# Side-chain preferences of a minibinder against a SocA-like antitoxin

The target is a bacterial antitoxin SocA-like Panacea domain-containing protein: MADVFDVSAYILKKAGPMTAMKLQKLVYYSQAWSLVWDESPLFDERIEAWANGPVCPDLYFEHQGQFTVSREPKGDAKALTKDERETVDAILKHYGNKRAHWLSDLTHKEDPWRNARRGLPDGVRSNRVISHASMAEFYGNL

The starting design is a 91-residue minibinder: MSLEQLVFIYLLFLSQFFLKAANGNLEKMEAAERRVRRLVDRDANATPARRRVKREIIEFLEEIRAKAYRGEVDDEDRRKLDALLREIEAL

Folding the sequences together gives this model.
């Protein structure tokens, strides 16, 4: 199984440098749709419901201090299987031309992030986990 | 679900359907086809333009599924997909 750094490396290889915020959202949607399309996660690292949308903390801390990310040396793009690459390619095709804030706003309208934020004021920090079950339920019933 | 979101989901599911068909992954192709058909069924809009697009989607699914079973999905089929995606984006 790939890890989140392998997925990040693949995204950067295919799409080039981007903001850390945009990369996080593309990683999130890649995981969400893998759970729906292949009934399997791309990676095991958790995603949390942060104020500006879903974030993988392991990836966040790797990119700390970088506004733009161009390389992911901890990852190997070749670790993804054919099915996993197809999922990420579809995400890049349809989400990849959206701005980071557009993607963030979209996640704020969707149950996985909203339900993990339930009871919190807007903008409050949270490390609540967005579960695989929550993502599969919402995106699988679109 | 907004029209923008519905359009986006059509694009994603049709793209996934085609990729599985072209790669010969028939089981996952059929799962993707079922998801697209469910979207078409839930899309209650009855304007002539929307009804035409929904019919074109169904026809595309049937044509590609048949070709996938014969191993005959090709670059012309990819161009047909791209044209259909542009029509959906124009809704």
């Amino acid at each position: 199984m790939a890890d989140v750094f392998d997925v990040s490396a693949y995204i950067l290889k295919k799409a080039g440098p981007m903001t850390a915020m945009k990369l996080q959202k593309l990683v999130y949607y890649s995981q969400a749709w893998s759970l729906v399309w292949d009934e399997s996660p791309l990676f095991d690292e958790r995603i949390e419901a942060w104020a500006n949308g879903p974030v993988c903390p392991d990836l966040y801390f790797e990119h700390q201090g970088q506004f733009t990310v161009s390389r992911e040396p901890k990852g190997d793009a070749k670790a993804l299987t054919k099915d996993e690459r197809e999922t990420v390619d579809a995400i890049l095709k349809h989400y990849g031309n959206k701005r980071a804030h557009w993607l963030s706003d979209l996640t704020h309208k969707e149950d996985p992030w909203r339900n993990a934020r339930r009871g919190l004021p807007d903008g409050v920090r949270s490390n609540r986990v967005i579960s695989h079950a929550s993502m599969a339920e919402f995106y699988g019933n679109l | 679900m907004s029209l923008e979101q519905l359009v986006f989901i059509y694009l994603l599911f049709l793209s996934q359907f085609f990729l599985k068909a072209a790669n010969g992954n028939l089981e996952k192709m059929e799962a993707a086809e079922r998801r697209v058909r469910r979207l078409v069924d839930r899309d209650a809009n009855a304007t002539p333009a929307r009804r035409r697009v929904k019919r074109e989607i169904i026809e595309f699914l049937e044509e590609i599924r048949a070709k996938a079973y014969r191993g005959e999905v090709d670059d012309e089929d990819r161009r047909k997909l791209d044209a259909l995606l542009r029509e959906i984006e124009a809704l």

All structures here are modelled, so every effect on binding is a prediction rather than a measurement.

The site combines an aromatic surface (target W33, W37, H94 and Y95), an acidic patch (target D38, D83 and E86) and the target's C-terminal L142. Binder helix 1 lies across it, supported by helices 2 and 4. Each mutant is made from and compared with the baseline, the best design up to that point. Substitutions always refer to the binder.

## Helix 1 and the acidic patch

With E4M and F8Y in place, the binder is predicted to bind far worse, and the starting design remains the baseline. Binder E4 only grazes target W102, whereas binder F8 rests against target H94 and Y95. The mutant cannot be placed reliably on the target. The added hydroxyl may fit poorly, but its effect cannot be separated from that of E4M.

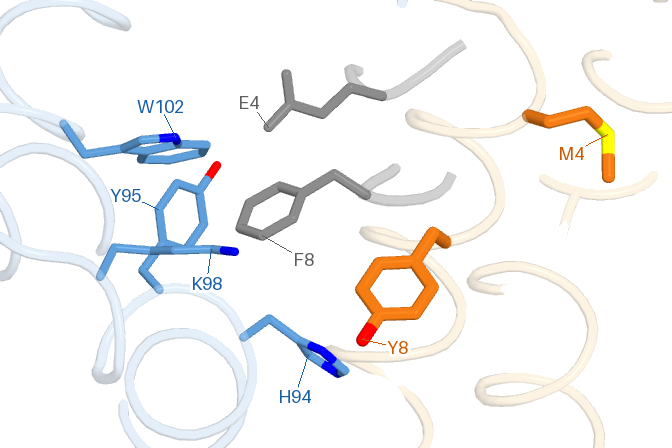
F8Y and E4M, overlaid on the earlier pose near target H94, Y95, K98 and W102, with old side chains gray, new ones orange and target residues blue. Each close-up shows one of several predicted models, with close polar atoms joined by dashes; the text counts only contacts that most of the models share.

Carrying Q16Y and L19I, the modelled complex appears more stable than the baseline. Binder Y16 keeps the glutamine's contact with target W37 and adds a hydrogen bond to target D38. Where the leucine hardly reached target E86, binder I19 sits against target E86 and A90. Fuller packing may outweigh the losses elsewhere, which include the salt bridge from binder K20 to target D38. Both substitutions are carried forward.

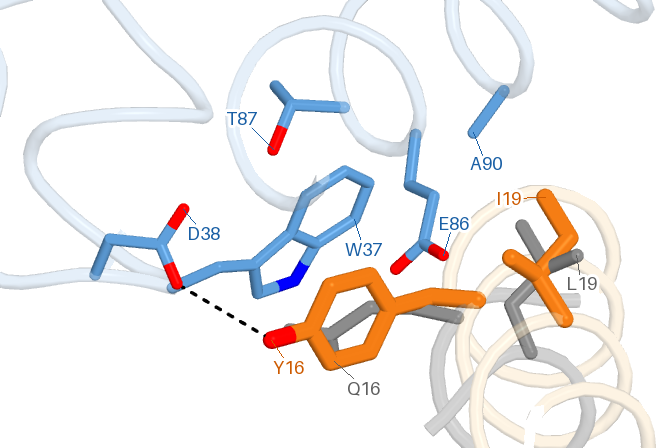
Q16Y and L19I beside target W37, D38, E86, T87 and A90.

If the binder is given N25K, it is expected to bind far worse. The asparagine, in the loop after helix 1, only brushes target D83, while the lysine forms a salt bridge with it. This apparent gain does not explain the result, and the asparagine stays.

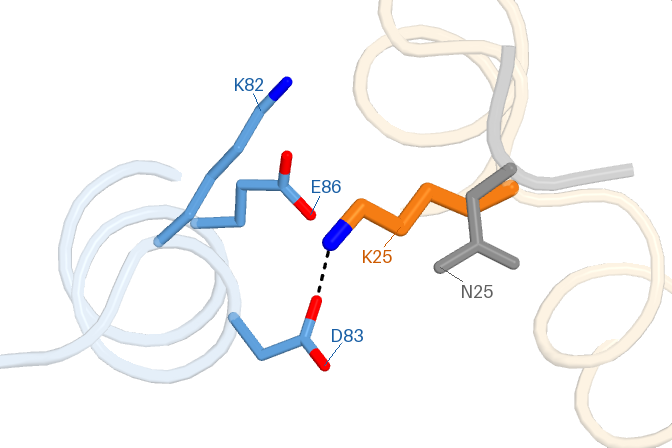
N25K beside target K82, D83 and E86.

Combining I19R with R42Y is predicted to disfavor complex formation strongly. Binder R19 forms a salt bridge with target E86 but gives up target A90, and binder Y42 loses the arginine's hydrogen bond to the backbone of target L142. The bond from binder Y16 to target D38 also disappears. The new charge pair seemingly cannot repay these losses, and neither substitution is kept.

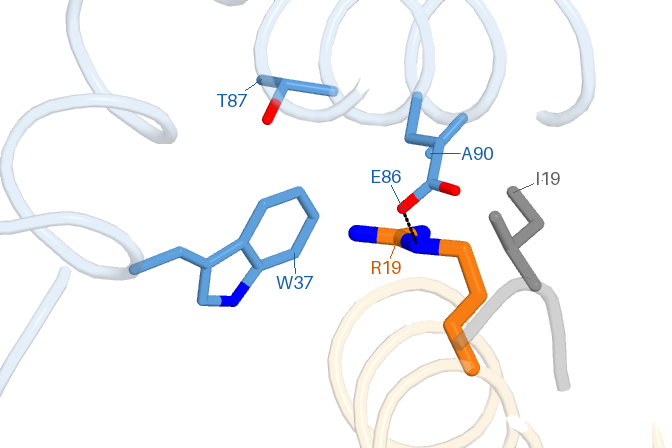
I19R beside target W37, E86, T87 and A90.

## The chain termini and the aromatic surface

In the prediction, M1Y seems to hurt binding, so the baseline stands. Like the methionine, the tyrosine lies against target L142, and it adds hydrogen bonds to the backbone of target N141 and L142. These contacts offer no clear reason for the decline.

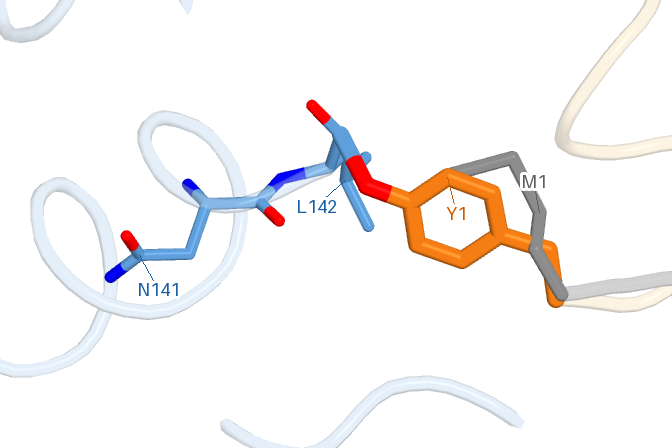
M1Y beside target N141 and L142.

With L12T and D82Q in place, predicted binding is far weaker, and the mutant is dropped. Binder L12 nestles among target W33, W37, H94 and Y95, of which the smaller, polar threonine retains only W37. On helix 4, binder Q82 scarcely reaches target K93, the aspartate's salt-bridge partner. Lost hydrophobic burial, lost charge pairing or both could be responsible.

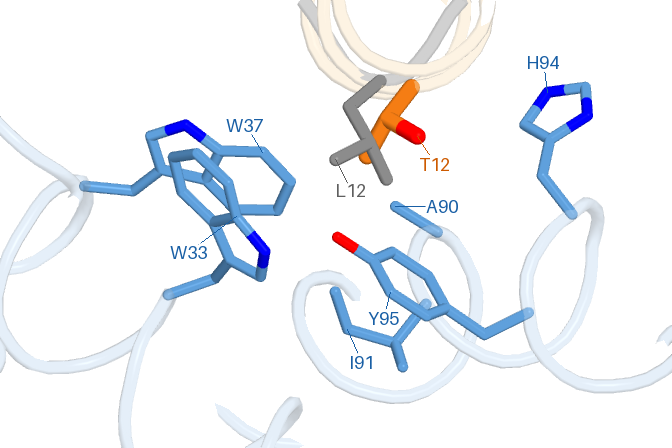
L12T among target W33, W37, A90, I91, H94 and Y95.

The complex carrying L11I and D82N is computed to be much less stable than the baseline. Binder I11 still touches target H94, but the backbone hydrogen bond between these positions is gone, perhaps because a β-branched side chain sits less comfortably in the helix. Binder N82 reduces the salt bridge with target K93 to a hydrogen bond. Both mutants that neutralize binder D82 thus fare badly, although neither isolates that change.

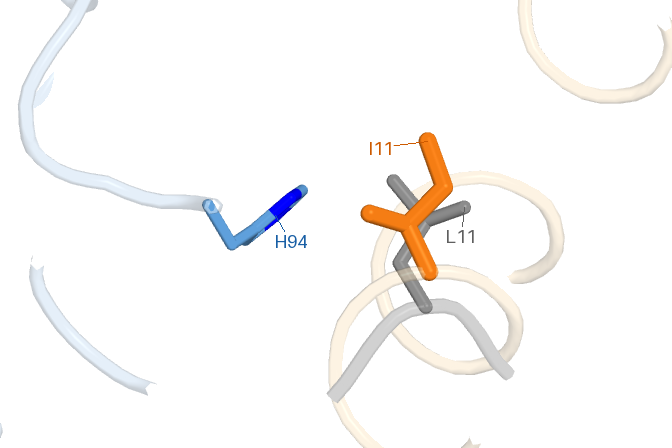
L11I beside target H94.

Given F8N and Y16V, the binder is expected to bind less well. Binder N8 keeps target H94 and reaches W102, but abandons the phenylalanine's contact with target Y95. Binder V16 touches target W37 and A90 without the tyrosine's bond to D38. Although position 8 gains a backbone hydrogen bond with target H94, binder L11 and S15 lose their bonds to that histidine, suggesting that the helix seats differently. The baseline is retained.

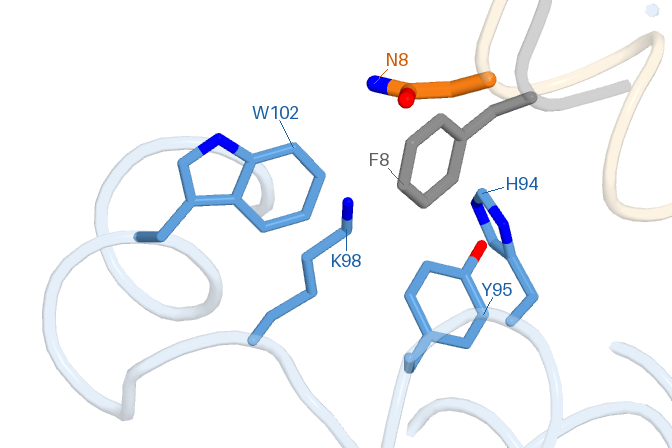
F8N beside target H94, Y95, K98 and W102.

## Around the loop after helix 1

Together, Y16F and N25Y are predicted to disfavor complex formation sharply. In the baseline, binder Y16 engages target W37 and D38, and binder N25 lies at the edge of target D83. The mutant has no dependable bound arrangement, so its contacts cannot apportion the loss between the missing hydroxyl and the bulkier loop residue. Neither is adopted.

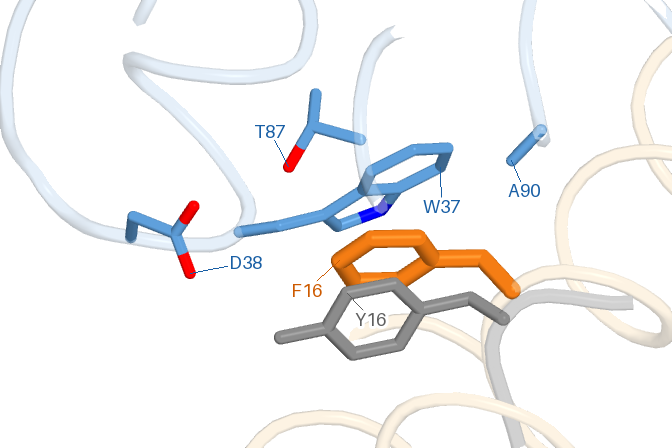
Y16F with target W37, D38, T87 and A90.

N25R alone seems to hurt modelled binding severely. Arginine might appear a good partner for target D83, which the asparagine only skims, but no reliable complex emerges. Lysine, tyrosine and arginine at this position have each accompanied a large decline. One inference is that the compact asparagine, which is retained, supports a turn that these larger residues disturb.

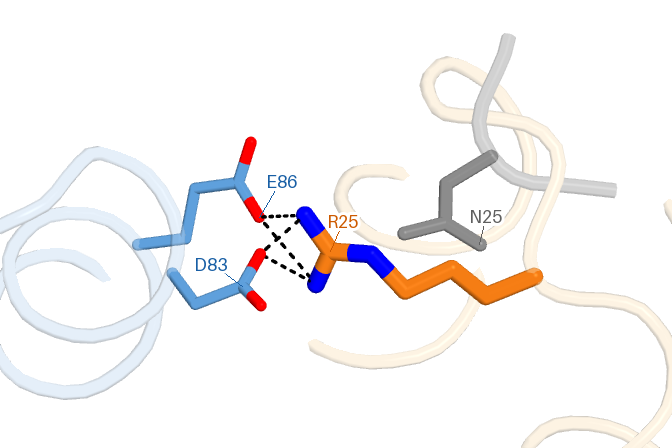
N25R with target D83 and E86.

## The flanks of the aromatic surface

With M1W in place, the binder is predicted to bind worse. Tryptophan lies against target L142 as methionine does, without gaining another partner. Binder R78 is no longer close to the like-charged target K93, which should if anything help. The contacts leave the result unexplained, but neither aromatic replacement displaces methionine.

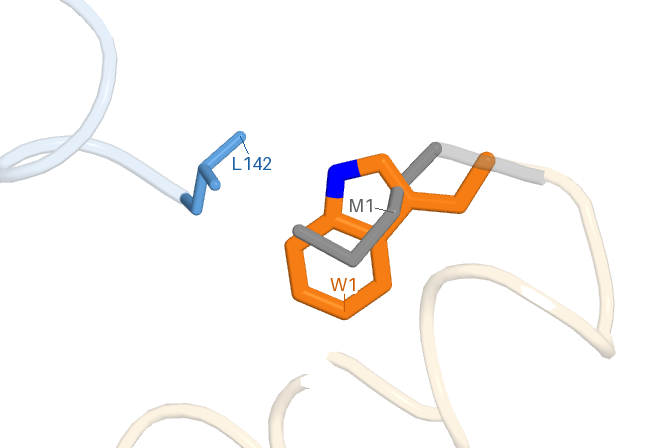
M1W beside target L142.

Carrying F13P and R35L, the modelled complex appears far less stable than the baseline. Binder F13 lies against target W33 and W37, whereas proline only grazes the latter. Binder L35 exchanges the arginine's hydrogen bond to the backbone of target V36 for contact with target W33. Proline lacks the amide hydrogen needed within a helix and may distort helix 1, though its contribution is not isolated.

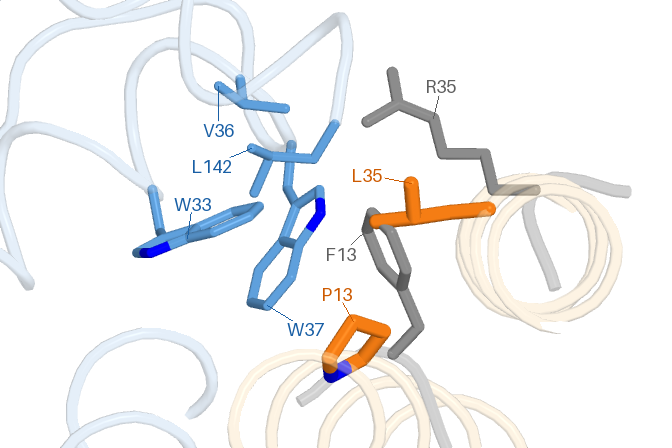
R35L and F13P beside target W33, V36, W37 and L142.

If the binder is given F8R, weaker binding is expected. The arginine leaves target H94 and Y95 to lie along target L106 and form a salt bridge with E110. This single substitution suggests that the new charge pair is worth less than a nonpolar ring on the aromatic surface. That reading also fits the tyrosine and asparagine mutants, and binder F8 stays.

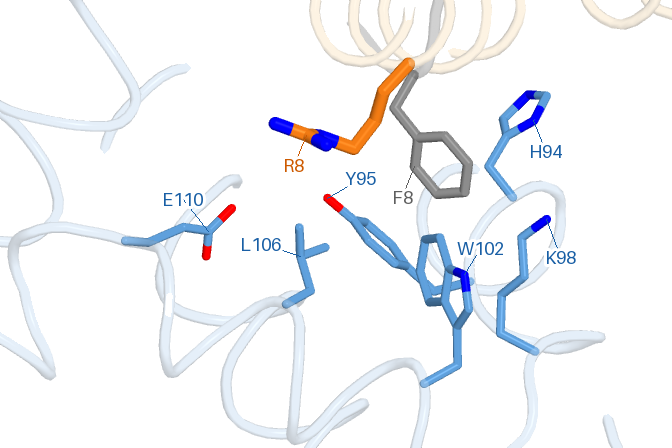
F8R with target H94, Y95, K98, W102, L106 and E110.

## Where the tryptophans meet the acidic patch

Pairing E4R with K20R is predicted to disfavor complex formation strongly, leaving the baseline unchanged. Binder R4 loses the glutamate's marginal contact with target W102. Binder R20 keeps the lysine's salt bridges to target D83 and E86, and adds one to target D38 and a hydrogen bond to T87. Further along the helix, however, binder L11 and S15 lose their hydrogen bonds with target H94, and binder I9 leaves target W33. Local gains may therefore coexist with a poorer overall fit.

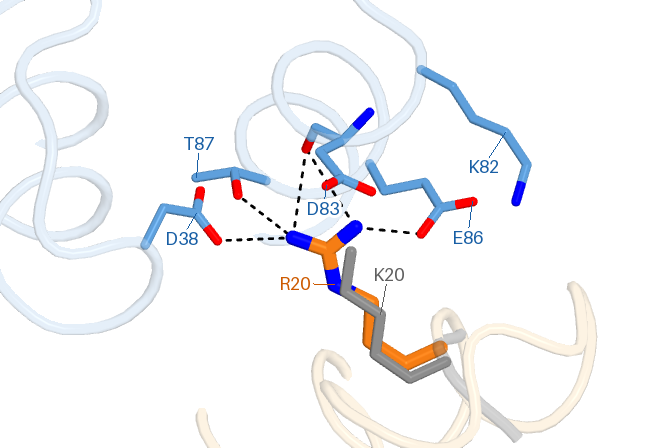
K20R beside target D38, K82, D83, E86 and T87.

F13V with R35A seems to hurt predicted binding, and the pair is set aside. Neither shortened side chain holds a steady contact, so position 13 loses target W33 and W37, and position 35 loses the backbone of target V36. Binder Y16 also loses its bond to target D38. The likely cost is interface removed without replacement.

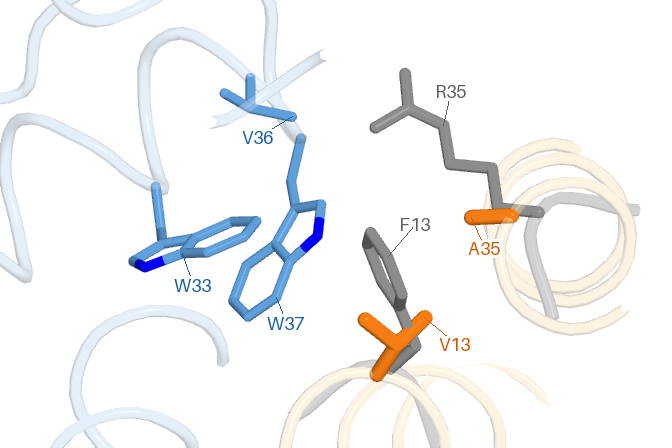
R35A and F13V beside target W33, V36 and W37.

With F13N and Y16F in place, the binder is predicted to bind better, and this mutant becomes the baseline. Binder N13 replaces ring packing against target W33 and W37 with a hydrogen bond to W37, whose indole NH can donate to an amide oxygen. Binder F16 stays against target W37 while giving up the bond to target D38, which is evidently dispensable here. A polar partner and a nonpolar ring may suit this tryptophan well, but neither substitution can be credited alone.

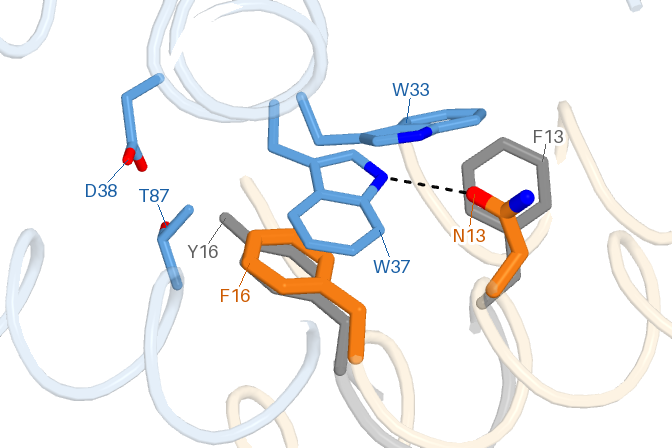
Y16F and F13N beside target W33, W37, D38 and T87.

Carrying K20R alone, the modelled complex appears more stable than the new baseline, and the substitution is kept. Lysine paired with target D83 and E86, whereas arginine bridges target D38 and E86 and hydrogen-bonds to the backbone of D83. Its broad guanidinium group plausibly spans the patch better, and binder F16 also gains contact with target E86 and T87. The earlier decline with K20R may thus reflect E4R or the different residues then at binder positions 13 and 16.

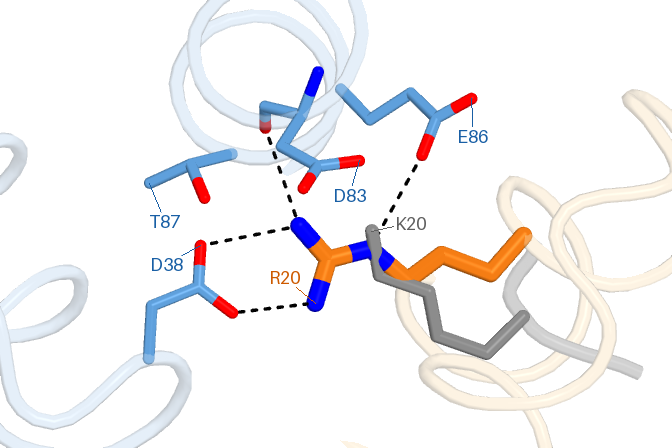
K20R beside target D38, D83, E86 and T87.

## The contact with target H94

If the binder is given S15I, it is expected to bind far worse, so the serine is retained. Binder S15 fits against target K93 and H94 and hydrogen-bonds to the histidine, while the mutant cannot be positioned with confidence. Isoleucine removes the hydroxyl and adds branched bulk, either of which could prevent this close approach.

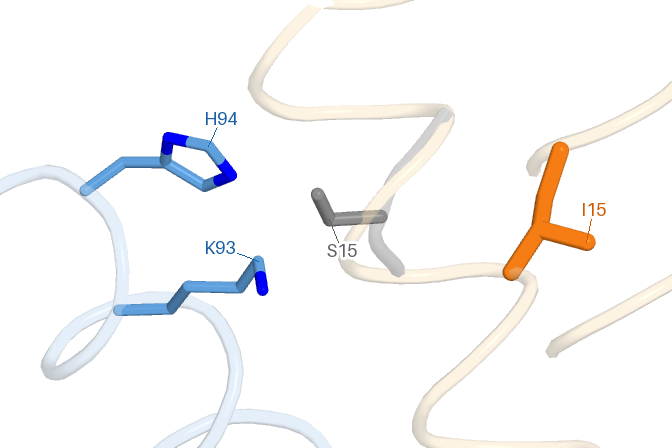
S15I overlaid on the earlier pose beside target K93 and H94.

## The interface as a whole

The best design carries F13N, Q16F, L19I and K20R, and is predicted to bind far better than the start, through a confidently modelled interface: MSLEQLVFIYLLNLSFFFIRAANGNLEKMEAAERRVRRLVDRDANATPARRRVKREIIEFLEEIRAKAYRGEVDDEDRRKLDALLREIEAL

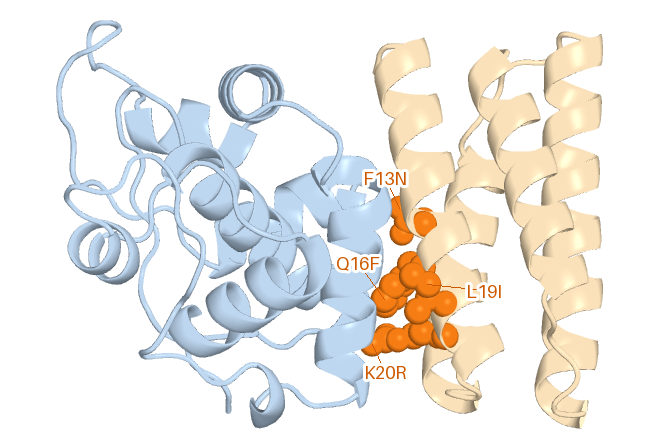
The final complex, with the target pale blue, the binder pale orange and side chains that differ from the start as orange spheres.

The predictions favor an interface carried by binder helix 1, with nonpolar side chains at its main packing positions. Binder F8 covers target H94 and Y95, binder L12 fills the space among the aromatic residues, binder F16 lies on target W37, and binder I19 reaches target A90. Small polar residues belong between them, with binder N13 bonding to target W37 and binder S15 to target H94, beside the backbone bond from binder L11.

At the acidic patch, the models favor arginine at binder position 20, followed by a loop that keeps N25, which in the final design hydrogen-bonds to target D83 and E86. At the periphery, they retain binder M1 against target L142, binder R35 and R42 on the target's C-terminal backbone, and an acidic binder D82 opposite target K93. Single substitutions support the preferences at binder positions 1, 8, 15, 20 and 25, while the others rest on paired changes.

The predictions argue against placing aromatics at binder position 1, polar or charged residues at 8, branched bulk at 15 or large residues at 25. Less directly, they discourage proline within helix 1, shrinking binder L12 and neutralizing binder D82. They favor an added salt bridge only where the surrounding packing and loop geometry appear to survive it.